# Substitutions in an antibody Fv directed at a Pasteurellaceae toxin

The target was a toxin from Pasteurellaceae.

Target sequence: MYKLSALAHRDFLNILDYTENHFGAAQADSYAASLENTLNTLADSPLIGKKYTDLMGNPIMRFPHQQHMIFYRVRQNDIFVVRILHQQMETKLHITYN

Starting Fv (heavy chain H: and light chain L:, each numbered sequentially): VH: QVQLQESGPGLVKPSETLSLTCTVSGFSDNTFNIHWVRQAPGKGLEWLGVIVLSGLANYNTPFTSRLTISVDTSKNQFSLKLSSVTAADTAVYYCARMRNHAFAHWGQGTLVTVSS VL: EIVLTQSPDFQSVTPKEKVTITCRASQSIGKALHWYQQKPDQSPKLLIKHASTLHSGIPSRFSGSGSGTDFTLTINSLEAEDAATYYCQQYKQLPLTFGQGTKLEIK

Predicted structure:
């Protein structure tokens, strides 16, 4: 259905570790399930994301999930998840590079 | 099996709002995406829009001012509202679920006639 | 918006003949095209995915080919039950669009 890059896999694990440390194991499990449901939804209907351009000028898609932004490429039989970044981090990067 | 069922009034007066519900059953997961597609009598298929469980929706451009698609996750129900209807909005309305870019699951469709 | 133009609009066919339906896209869509069958008073039924992949449960007499802008649906040895309207649909970009349809009738 969906495939994670090495960085996106690390992003996913870091999100769960952060959530568990700050909100407990039950909340981390709930967020993991909801995030996986969103990733599977994107694999089924990939065009629902918004078009975006990465730092190299290549087209990718982005889709929000709660406090995070999912960045992915559309492929014929799946999606390739490039990164899963906190939305606050994206805002700081925008401000810093203006 | 996955089942999609459209429901709503079959007759709507011009200038009023067309309101439909798609009820989804037979799914064991929460990865719903529901597209709305319509077909005027004797005509082809027209994509209206899509919604996902988070409530995020995309609309076909001609409908952005008149169309609202929404979801009630507690009931597994998806709703379509089309305002200011005219005779041109008379059609069979389908809800459909997309899997791997394709509409493999369709409702039976419901005819809505716009007439005085 | 990507316009899909099917040919022919209508075709009257004899059982057991080979039938060819074409779909032309207004711009390149790679293999991002599906084929559907719709019988009277029924919802559309998925036949072919990704230009050429037969959907589960669809008879092997159906096949699809093409890429870019030119696509073909082929029915080898037509059956009476294949009388229907056939639609191509692109999924390269939103809005999703369908061809105008090709109606097959039995002679």
């Amino acid at each position: 259905m969906y495939k994670l890059s090495a960085l996106a896999h690390r992003d996913f694990l870091n999100i769960l570790d952060y959530t568990e440390n700050h909100f407990g194991a039950a909340q981390a499990d709930s967020y993991a399930a909801s995030l996986e449901n969103t990733l599977n939804t994107l694999a089924d209907s990939p065009l629902i994301g918004k078009k975006y351009t990465d730092l190299m000028g290549n087209p990718i898609m982005r889709f929000p999930h709660q406090q995070h932004m999912i960045f992915y490429r559309v492929r014929q039989n799946d999606i390739f998840v490039v990164r899963i970044l906190h939305q606050q981090m994206e805002t700081k990067l925008h401000i810093t590079y203006n | 099996q996955v089942q999609l069922q459209e429901s709503g009034p079959g007759l709507v007066k011009p200038s009023e709002t067309l309101s439909l519900t798609c009820t989804v059953s037979g799914f064991s997961d929460n990865t719903f995406n529901i597209h709305w597609v319509r077909q005027a009598p004797g005509k082809g298929l027209e994509w209206l829009g899509v919604i996902v469980l988070s409530g995020l929706a995309n609309y076909n451009t001609p409908f952005t001012s008149r169309l609202t698609i929404s979801v009630d996750t507690s009931k597994n129900q998806f709703s379509l509202k089309l305002s200011s209807v005219t005779a041109a909005d008379t059609a069979v309305y389908y809800c459909a679920r997309m899997r791997n870019h394709a509409f493999a699951h369709w409702g039976q469709g419901t005819l809505v006639t716009v007439s005085s | 918006e990507i316009v899909l133009t099917q040919s022919p609009d209508f075709q009257s066919v004899t059982p057991k003949e080979k039938v060819t339906i074409t779909c032309r896209a207004s711009q390149s869509i790679g293999k991002a095209l599906h084929w559907y069958q719709q019988k009277p008073d029924q919802s559309p039924k998925l036949l072919i995915k990704h230009a050429s992949t037969l959907h589960s449960g669809i008879p092997s007499r159906f096949s699809g080919s093409g890429s870019g802008t030119d696509f073909t649906l082929t029915i080898n040895s037509l059956e009476a039950e294949d009388a229907a309207t056939y639609y191509c649909q692109q999924y390269k970009q939103l809005p999703l669009t369908f061809g105008q349809g090709t109606k097959l009738e039995i002679k």

All structures and effects on binding described here were computed by a structure prediction model, and none was measured in the laboratory.

## Trial 1. Position L:94

Valine in place of L:Leu94, in CDR-L3, was predicted to weaken binding greatly. The leucine had rested against target Leu47, whereas the variant could not be placed reliably on the toxin. A shorter side chain may have supported this hydrophobic contact poorly. The starting design remained the template, the best design so far and the basis for the next substitution.

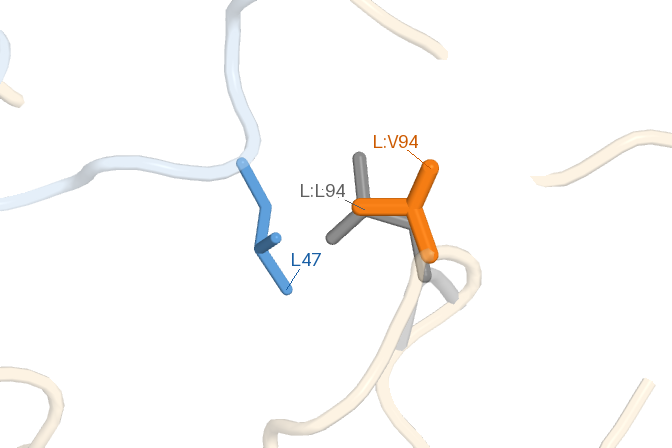
Valine (orange) in place of L:Leu94 (gray), with target Leu47 in blue. Each close-up shows one of several predicted models, with close polar atoms joined by dashes; the text goes by what most predictions agree on, which may be fewer bonds.

## Trial 2. Position H:56

Histidine in place of H:Leu56, in CDR-H2, was predicted to be helpful. Both side chains lay against target Phe63. A flat imidazole ring may suit that aromatic neighbour better than a branched aliphatic group does, although the contacts alone did not establish this. H:His56 became part of the template.

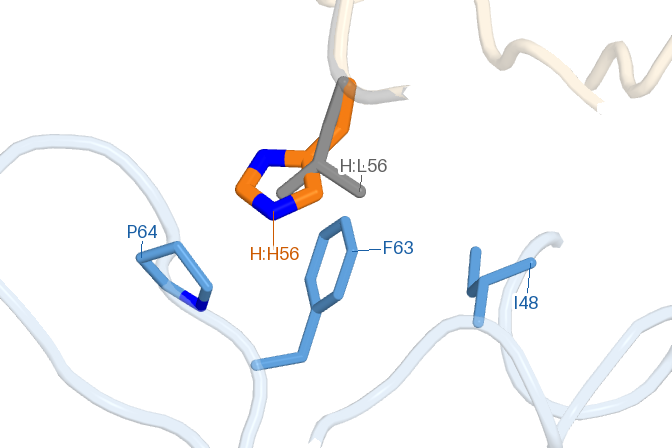
Histidine in place of H:Leu56, with target Ile48, Phe63 and Pro64.

## Trial 3. Position H:31

In CDR-H1, glutamine in place of H:Thr31 was predicted to be harmless but of no benefit. Threonine had touched target Asn37 and Asn40, on a helix, and glutamine kept only the Asn40 contact. Elsewhere, H:Arg97 gained a salt bridge to target Asp44, which may have offset the loss. The template was unchanged.

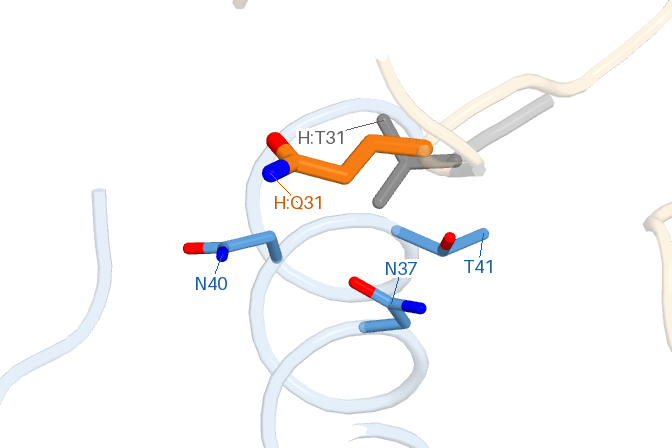
Glutamine in place of H:Thr31, with target Asn37, Asn40 and Thr41.

## Trial 4. Positions H:52 and H:56

Isoleucine in place of H:Val52, together with alanine in place of H:His56, was predicted to weaken binding. Isoleucine retained the valine's contacts with target Thr41 and Ile48 and also reached Phe63, which the alanine still touched. Removal of the histidine ring or crowding by isoleucine could have been responsible, but the trial did not separate these CDR-H2 changes. Neither was kept.

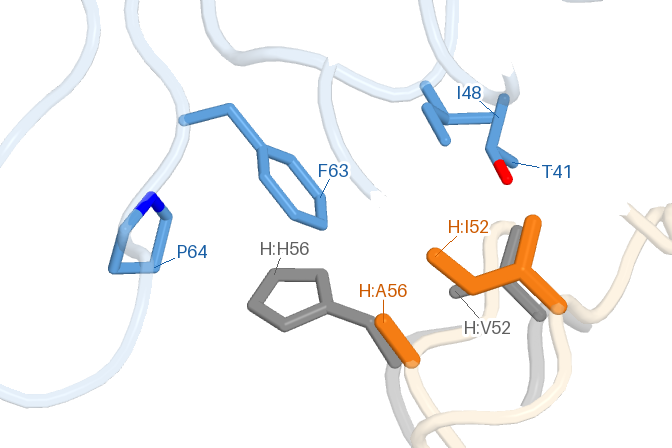
Isoleucine in place of H:Val52 and alanine in place of H:His56, with target Thr41, Ile48, Phe63 and Pro64.

## Trial 5. Position H:56

Arginine in place of H:His56 was predicted to be harmful. It maintained the contact with target Phe63 and extended to Pro64, while H:His101 lost a hydrogen bond to the backbone of target Arg75. A long, charged side chain may have matched this nonpolar patch less well than a compact ring. The template retained histidine.

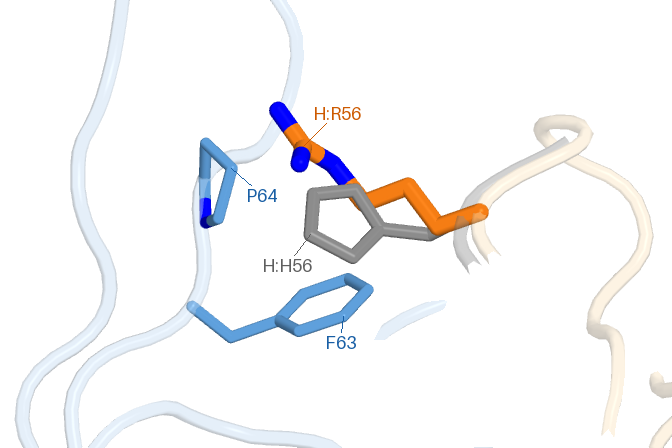
Arginine in place of H:His56, with target Phe63 and Pro64.

## Trial 6. Position L:50

Weaker binding was predicted for arginine in place of L:His50, in CDR-L2. Either residue sat against target Gln76, but with arginine the hydrogen bond from H:His101 to the backbone of target Arg75 disappeared. The longer side chain found no new partner and may have disturbed the fit against this target loop. It was not carried forward.

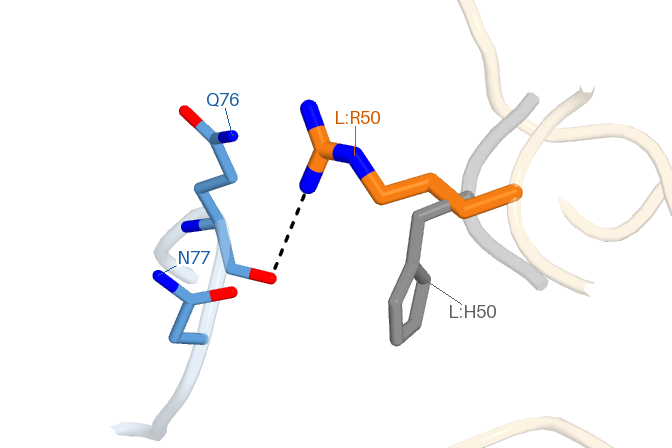
Arginine in place of L:His50, with target Gln76 and Asn77.

## Trial 7. Position H:31

Valine in place of H:Thr31 left predicted binding about the same. Contact shifted along the target helix, from Asn37 and Asn40 to Asn40 and Thr41. Valine resembles threonine in shape but lacks its hydroxyl, which suggested that the threonine hydroxyl contributed little in this setting. The template stayed as it was.

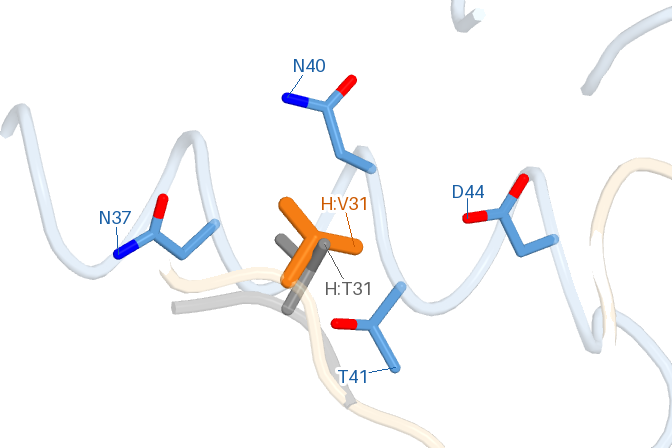
Valine in place of H:Thr31, with target Asn37, Asn40, Thr41 and Asp44.

## Trial 8. Position H:58

Tyrosine in place of H:Asn58, in CDR-H2, was predicted to be very harmful. Asparagine had only grazed target Ile48, and the variant gave no dependable binding geometry from which to read new contacts. One possibility was that the site had too little room for a bulky aromatic ring. Asparagine was retained.

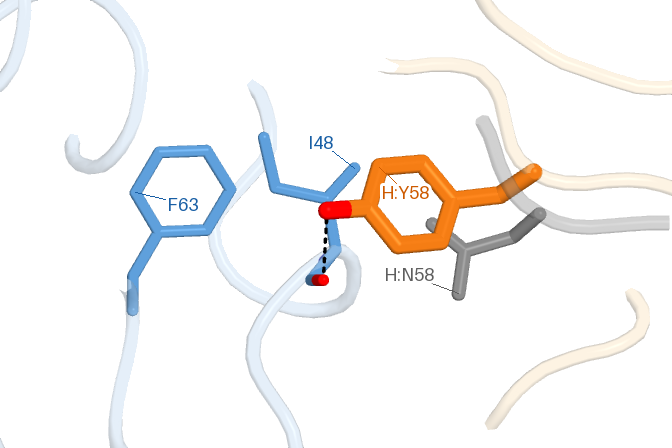
Tyrosine in place of H:Asn58, with target Ile48 and Phe63.

## Trial 9. Position H:32

Tyrosine in place of H:Phe32, in CDR-H1, was predicted to be neutral. Both rings made only marginal contact with target Thr41, and the added hydroxyl found no partner on the toxin, consistent with a position contributing little directly to the interface. The template kept phenylalanine.

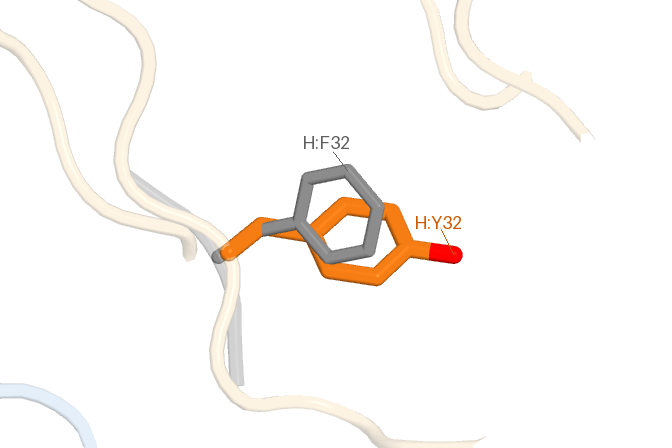
Tyrosine in place of H:Phe32, with no target residue near enough to be drawn.

## Trial 10. Position L:94

Valine in place of L:Leu94, now on the template carrying H:His56, was again predicted to weaken binding, though less severely than in trial 1. Valine still met target Leu47, and H:Asn58 gained a hydrogen bond to that residue's backbone. However, H:Val50 lost contact with target Ile48, and the hydrogen bonds from H:Asn33 to target Ser45 and from H:His101 to the target Arg75 backbone were lost. The Fv may have shifted to keep the shorter side chain in contact. Leucine stayed in the template.

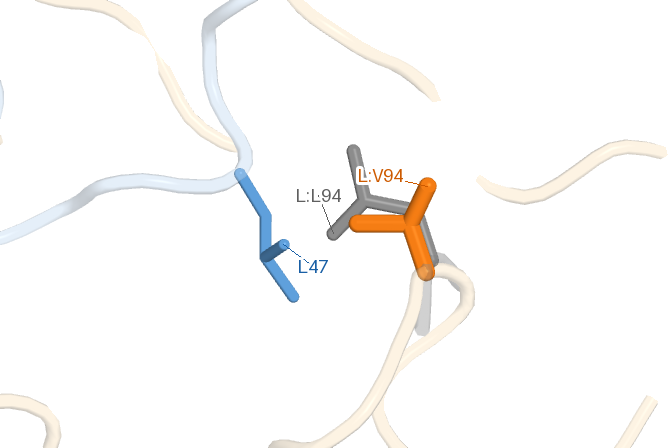
Valine in place of L:Leu94, with target Leu47.

## Trial 11. Position L:94

Arginine in place of L:Leu94 was predicted to be harmless, with no net gain. It preserved the packing against target Leu47 and added hydrogen bonds to the backbone of Leu47 and Gly49, while H:Asn58 settled against target Ile48. The bonds from H:Asn33 to target Ser45 and from H:His101 to the target Arg75 backbone were again lost. Arginine's aliphatic stem may have supplied the reach that valine lacked, with polar gains and losses roughly cancelling. The substitution was not adopted.

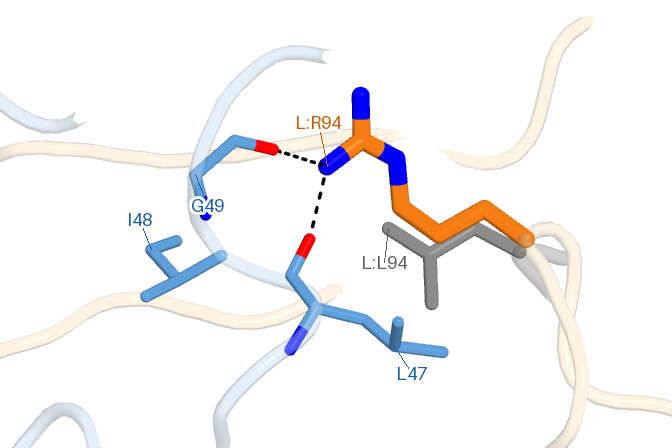
Arginine in place of L:Leu94, with target Leu47, Ile48 and Gly49.

## Trial 12. Positions H:54 and H:56

The combination of tryptophan in place of H:Ser54 and tyrosine in place of H:His56 was predicted to be harmful. Serine had scarcely reached target Phe63, whereas tryptophan lay against both Thr38 and Phe63. Tyrosine kept the histidine's contact with Phe63. The enlarged rings may have crowded CDR-H2 despite the added contact, but their individual effects were unresolved. Both were discarded.

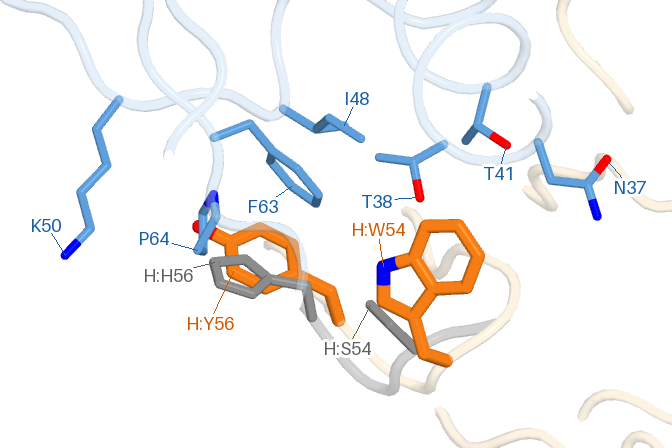
Tryptophan in place of H:Ser54 and tyrosine in place of H:His56, with target residues including Thr38, Ile48, Phe63 and Pro64.

## Trial 13. Position H:101

Binding was predicted to weaken sharply with tryptophan in place of H:His101, in CDR-H3. Histidine had formed a main-chain hydrogen bond with the backbone of target Asp44, rested on Pro46 and bonded to the backbone of Arg75. No reliable arrangement of the complex emerged for the variant. The larger indole probably could not fit this closely engaged position, and the template kept histidine.

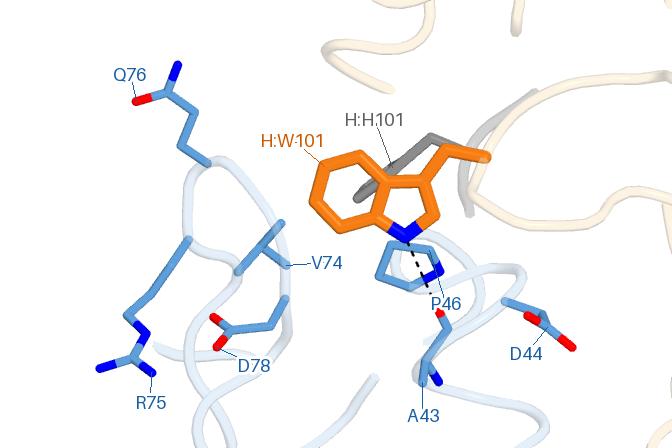
Tryptophan in place of H:His101, with target residues including Asp44, Pro46, Arg75 and Gln76.

## Trial 14. Positions H:53 and L:93

Glutamate in place of both H:Leu53 (CDR-H2) and L:Gln93 (CDR-L3) was predicted to strengthen binding. The leucine had made no consistent contact, whereas H:Glu53 lay against target Thr41 and formed a hydrogen bond with it. The glutamine had only brushed target Leu47 and Lys51, whereas L:Glu93 formed a salt bridge with Lys51. Each carboxylate thus found a complementary partner, though neither could be credited alone. The bond from H:His101 to the target Arg75 backbone was lost here too, so its loss alone probably did not explain the earlier setbacks. Both glutamates entered the template.

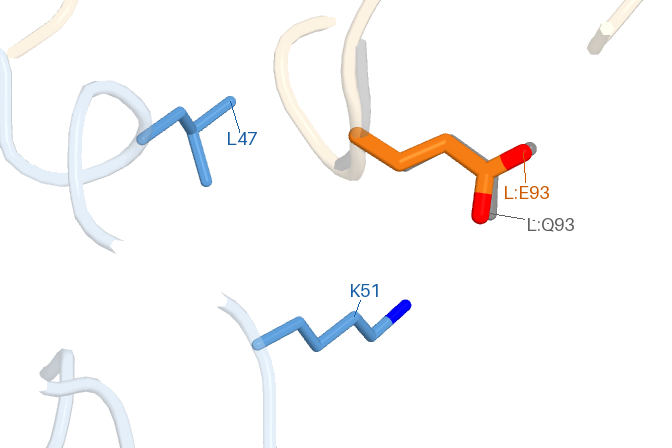
Glutamate in place of L:Gln93, with target Leu47 and Lys51.

## Trial 15. Position H:31

Serine in place of H:Thr31 was predicted to be helpful. In this template threonine had simply touched target Asn37, whereas serine formed hydrogen bonds to the backbone of Asn37 and Thr41 and to the Thr41 side chain. A small, unbranched residue may have brought its hydroxyl closer to the helix than threonine could. Valine lacks that group and glutamine is longer, although both were tried on an earlier template. H:Ser31 was carried forward.

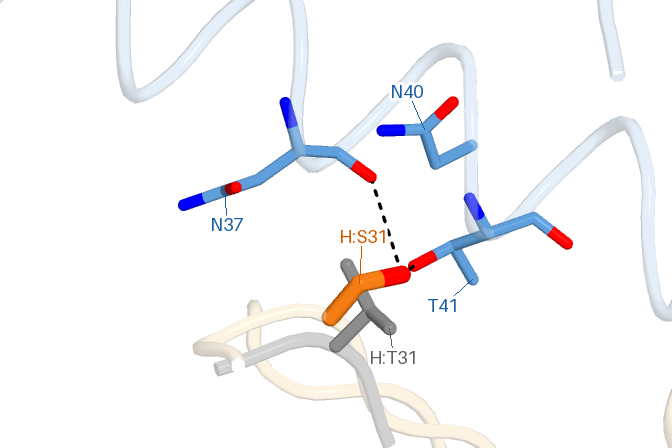
Serine in place of H:Thr31, with target Asn37, Asn40 and Thr41.

## Trial 16. Position L:91

Stronger binding was predicted for serine in place of L:Tyr91, in CDR-L3. Tyrosine had made glancing contact with target Leu47 and Gln76, and serine only skimmed Leu47. The main changes lay elsewhere: H:His101 gained hydrogen bonds to the backbone of target Ala43 and Gln76, and H:His56 came against target Ile48. Meanwhile H:Asn33 lost its bond to target Ser45, and H:Val50 its contact with Ile48. The benefit was probably indirect, with removal of the ring allowing neighbouring loops to settle differently. The substitution was kept.

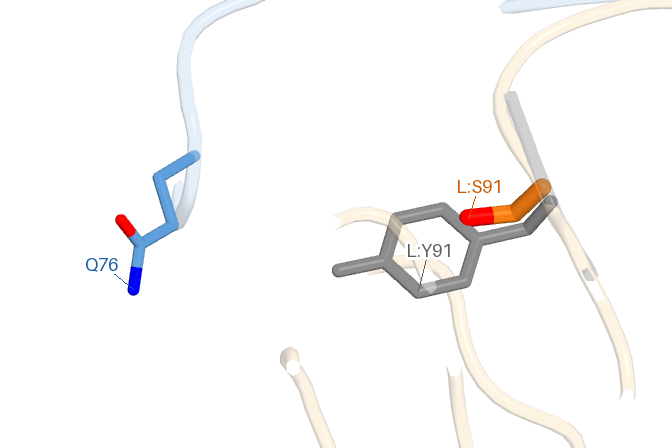
Serine in place of L:Tyr91, with target Gln76.

## Final design and predicted preferences of the target

The best design came from trial 16 and was predicted to bind far more strongly than the starting Fv, with a confidently modelled interface. It differed from the start at H:Ser31, H:Glu53, H:His56, L:Ser91 and L:Glu93.

Final sequence: VH: QVQLQESGPGLVKPSETLSLTCTVSGFSDNSFNIHWVRQAPGKGLEWLGVIVESGHANYNTPFTSRLTISVDTSKNQFSLKLSSVTAADTAVYYCARMRNHAFAHWGQGTLVTVSS VL: EIVLTQSPDFQSVTPKEKVTITCRASQSIGKALHWYQQKPDQSPKLLIKHASTLHSGIPSRFSGSGSGTDFTLTINSLEAEDAATYYCQQSKELPLTFGQGTKLEIK

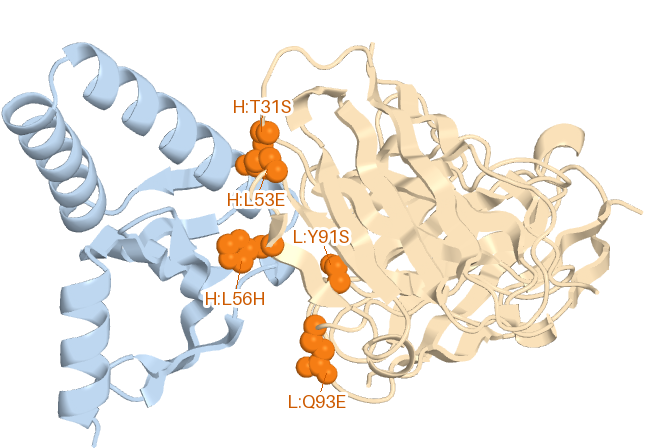
The final complex, with the toxin in pale blue, the Fv in pale orange and the side chains that differ from the start as orange spheres.

The predictions favored an interface centred on target Asp44 to Ile48. Target Asp44 received a positive charge from H:Arg99 and backbone hydrogen bonds from H:Asn100 and H:His101, the latter also resting on target Pro46. Target Ser45 formed a hydrogen bond with H:His35 and lay against H:Asn33 and H:Met98. The nonpolar surface of target Ile48, Phe63 and Pro64 was served by compact side chains: H:Val52, H:Asn58 and the ring of H:His56. Target Leu47 called for adequate reach at L:94, from leucine or arginine, and the target loop at Gln76 and Asn77 preferred histidine to arginine at L:50.

Around this centre, the predictions favored a small hydroxyl side chain at H:31, a small residue at L:91, and glutamates at H:53 and L:93, tested only together, facing target Thr41 and Lys51 respectively. They argued against large aromatics at H:58 and H:101, arginine at H:56 or L:50, valine at L:94, and both paired CDR-H2 substitutions that replaced H:His56. Overall, well-placed polar groups were predicted to help more than added bulk, even when that bulk touched more of the toxin.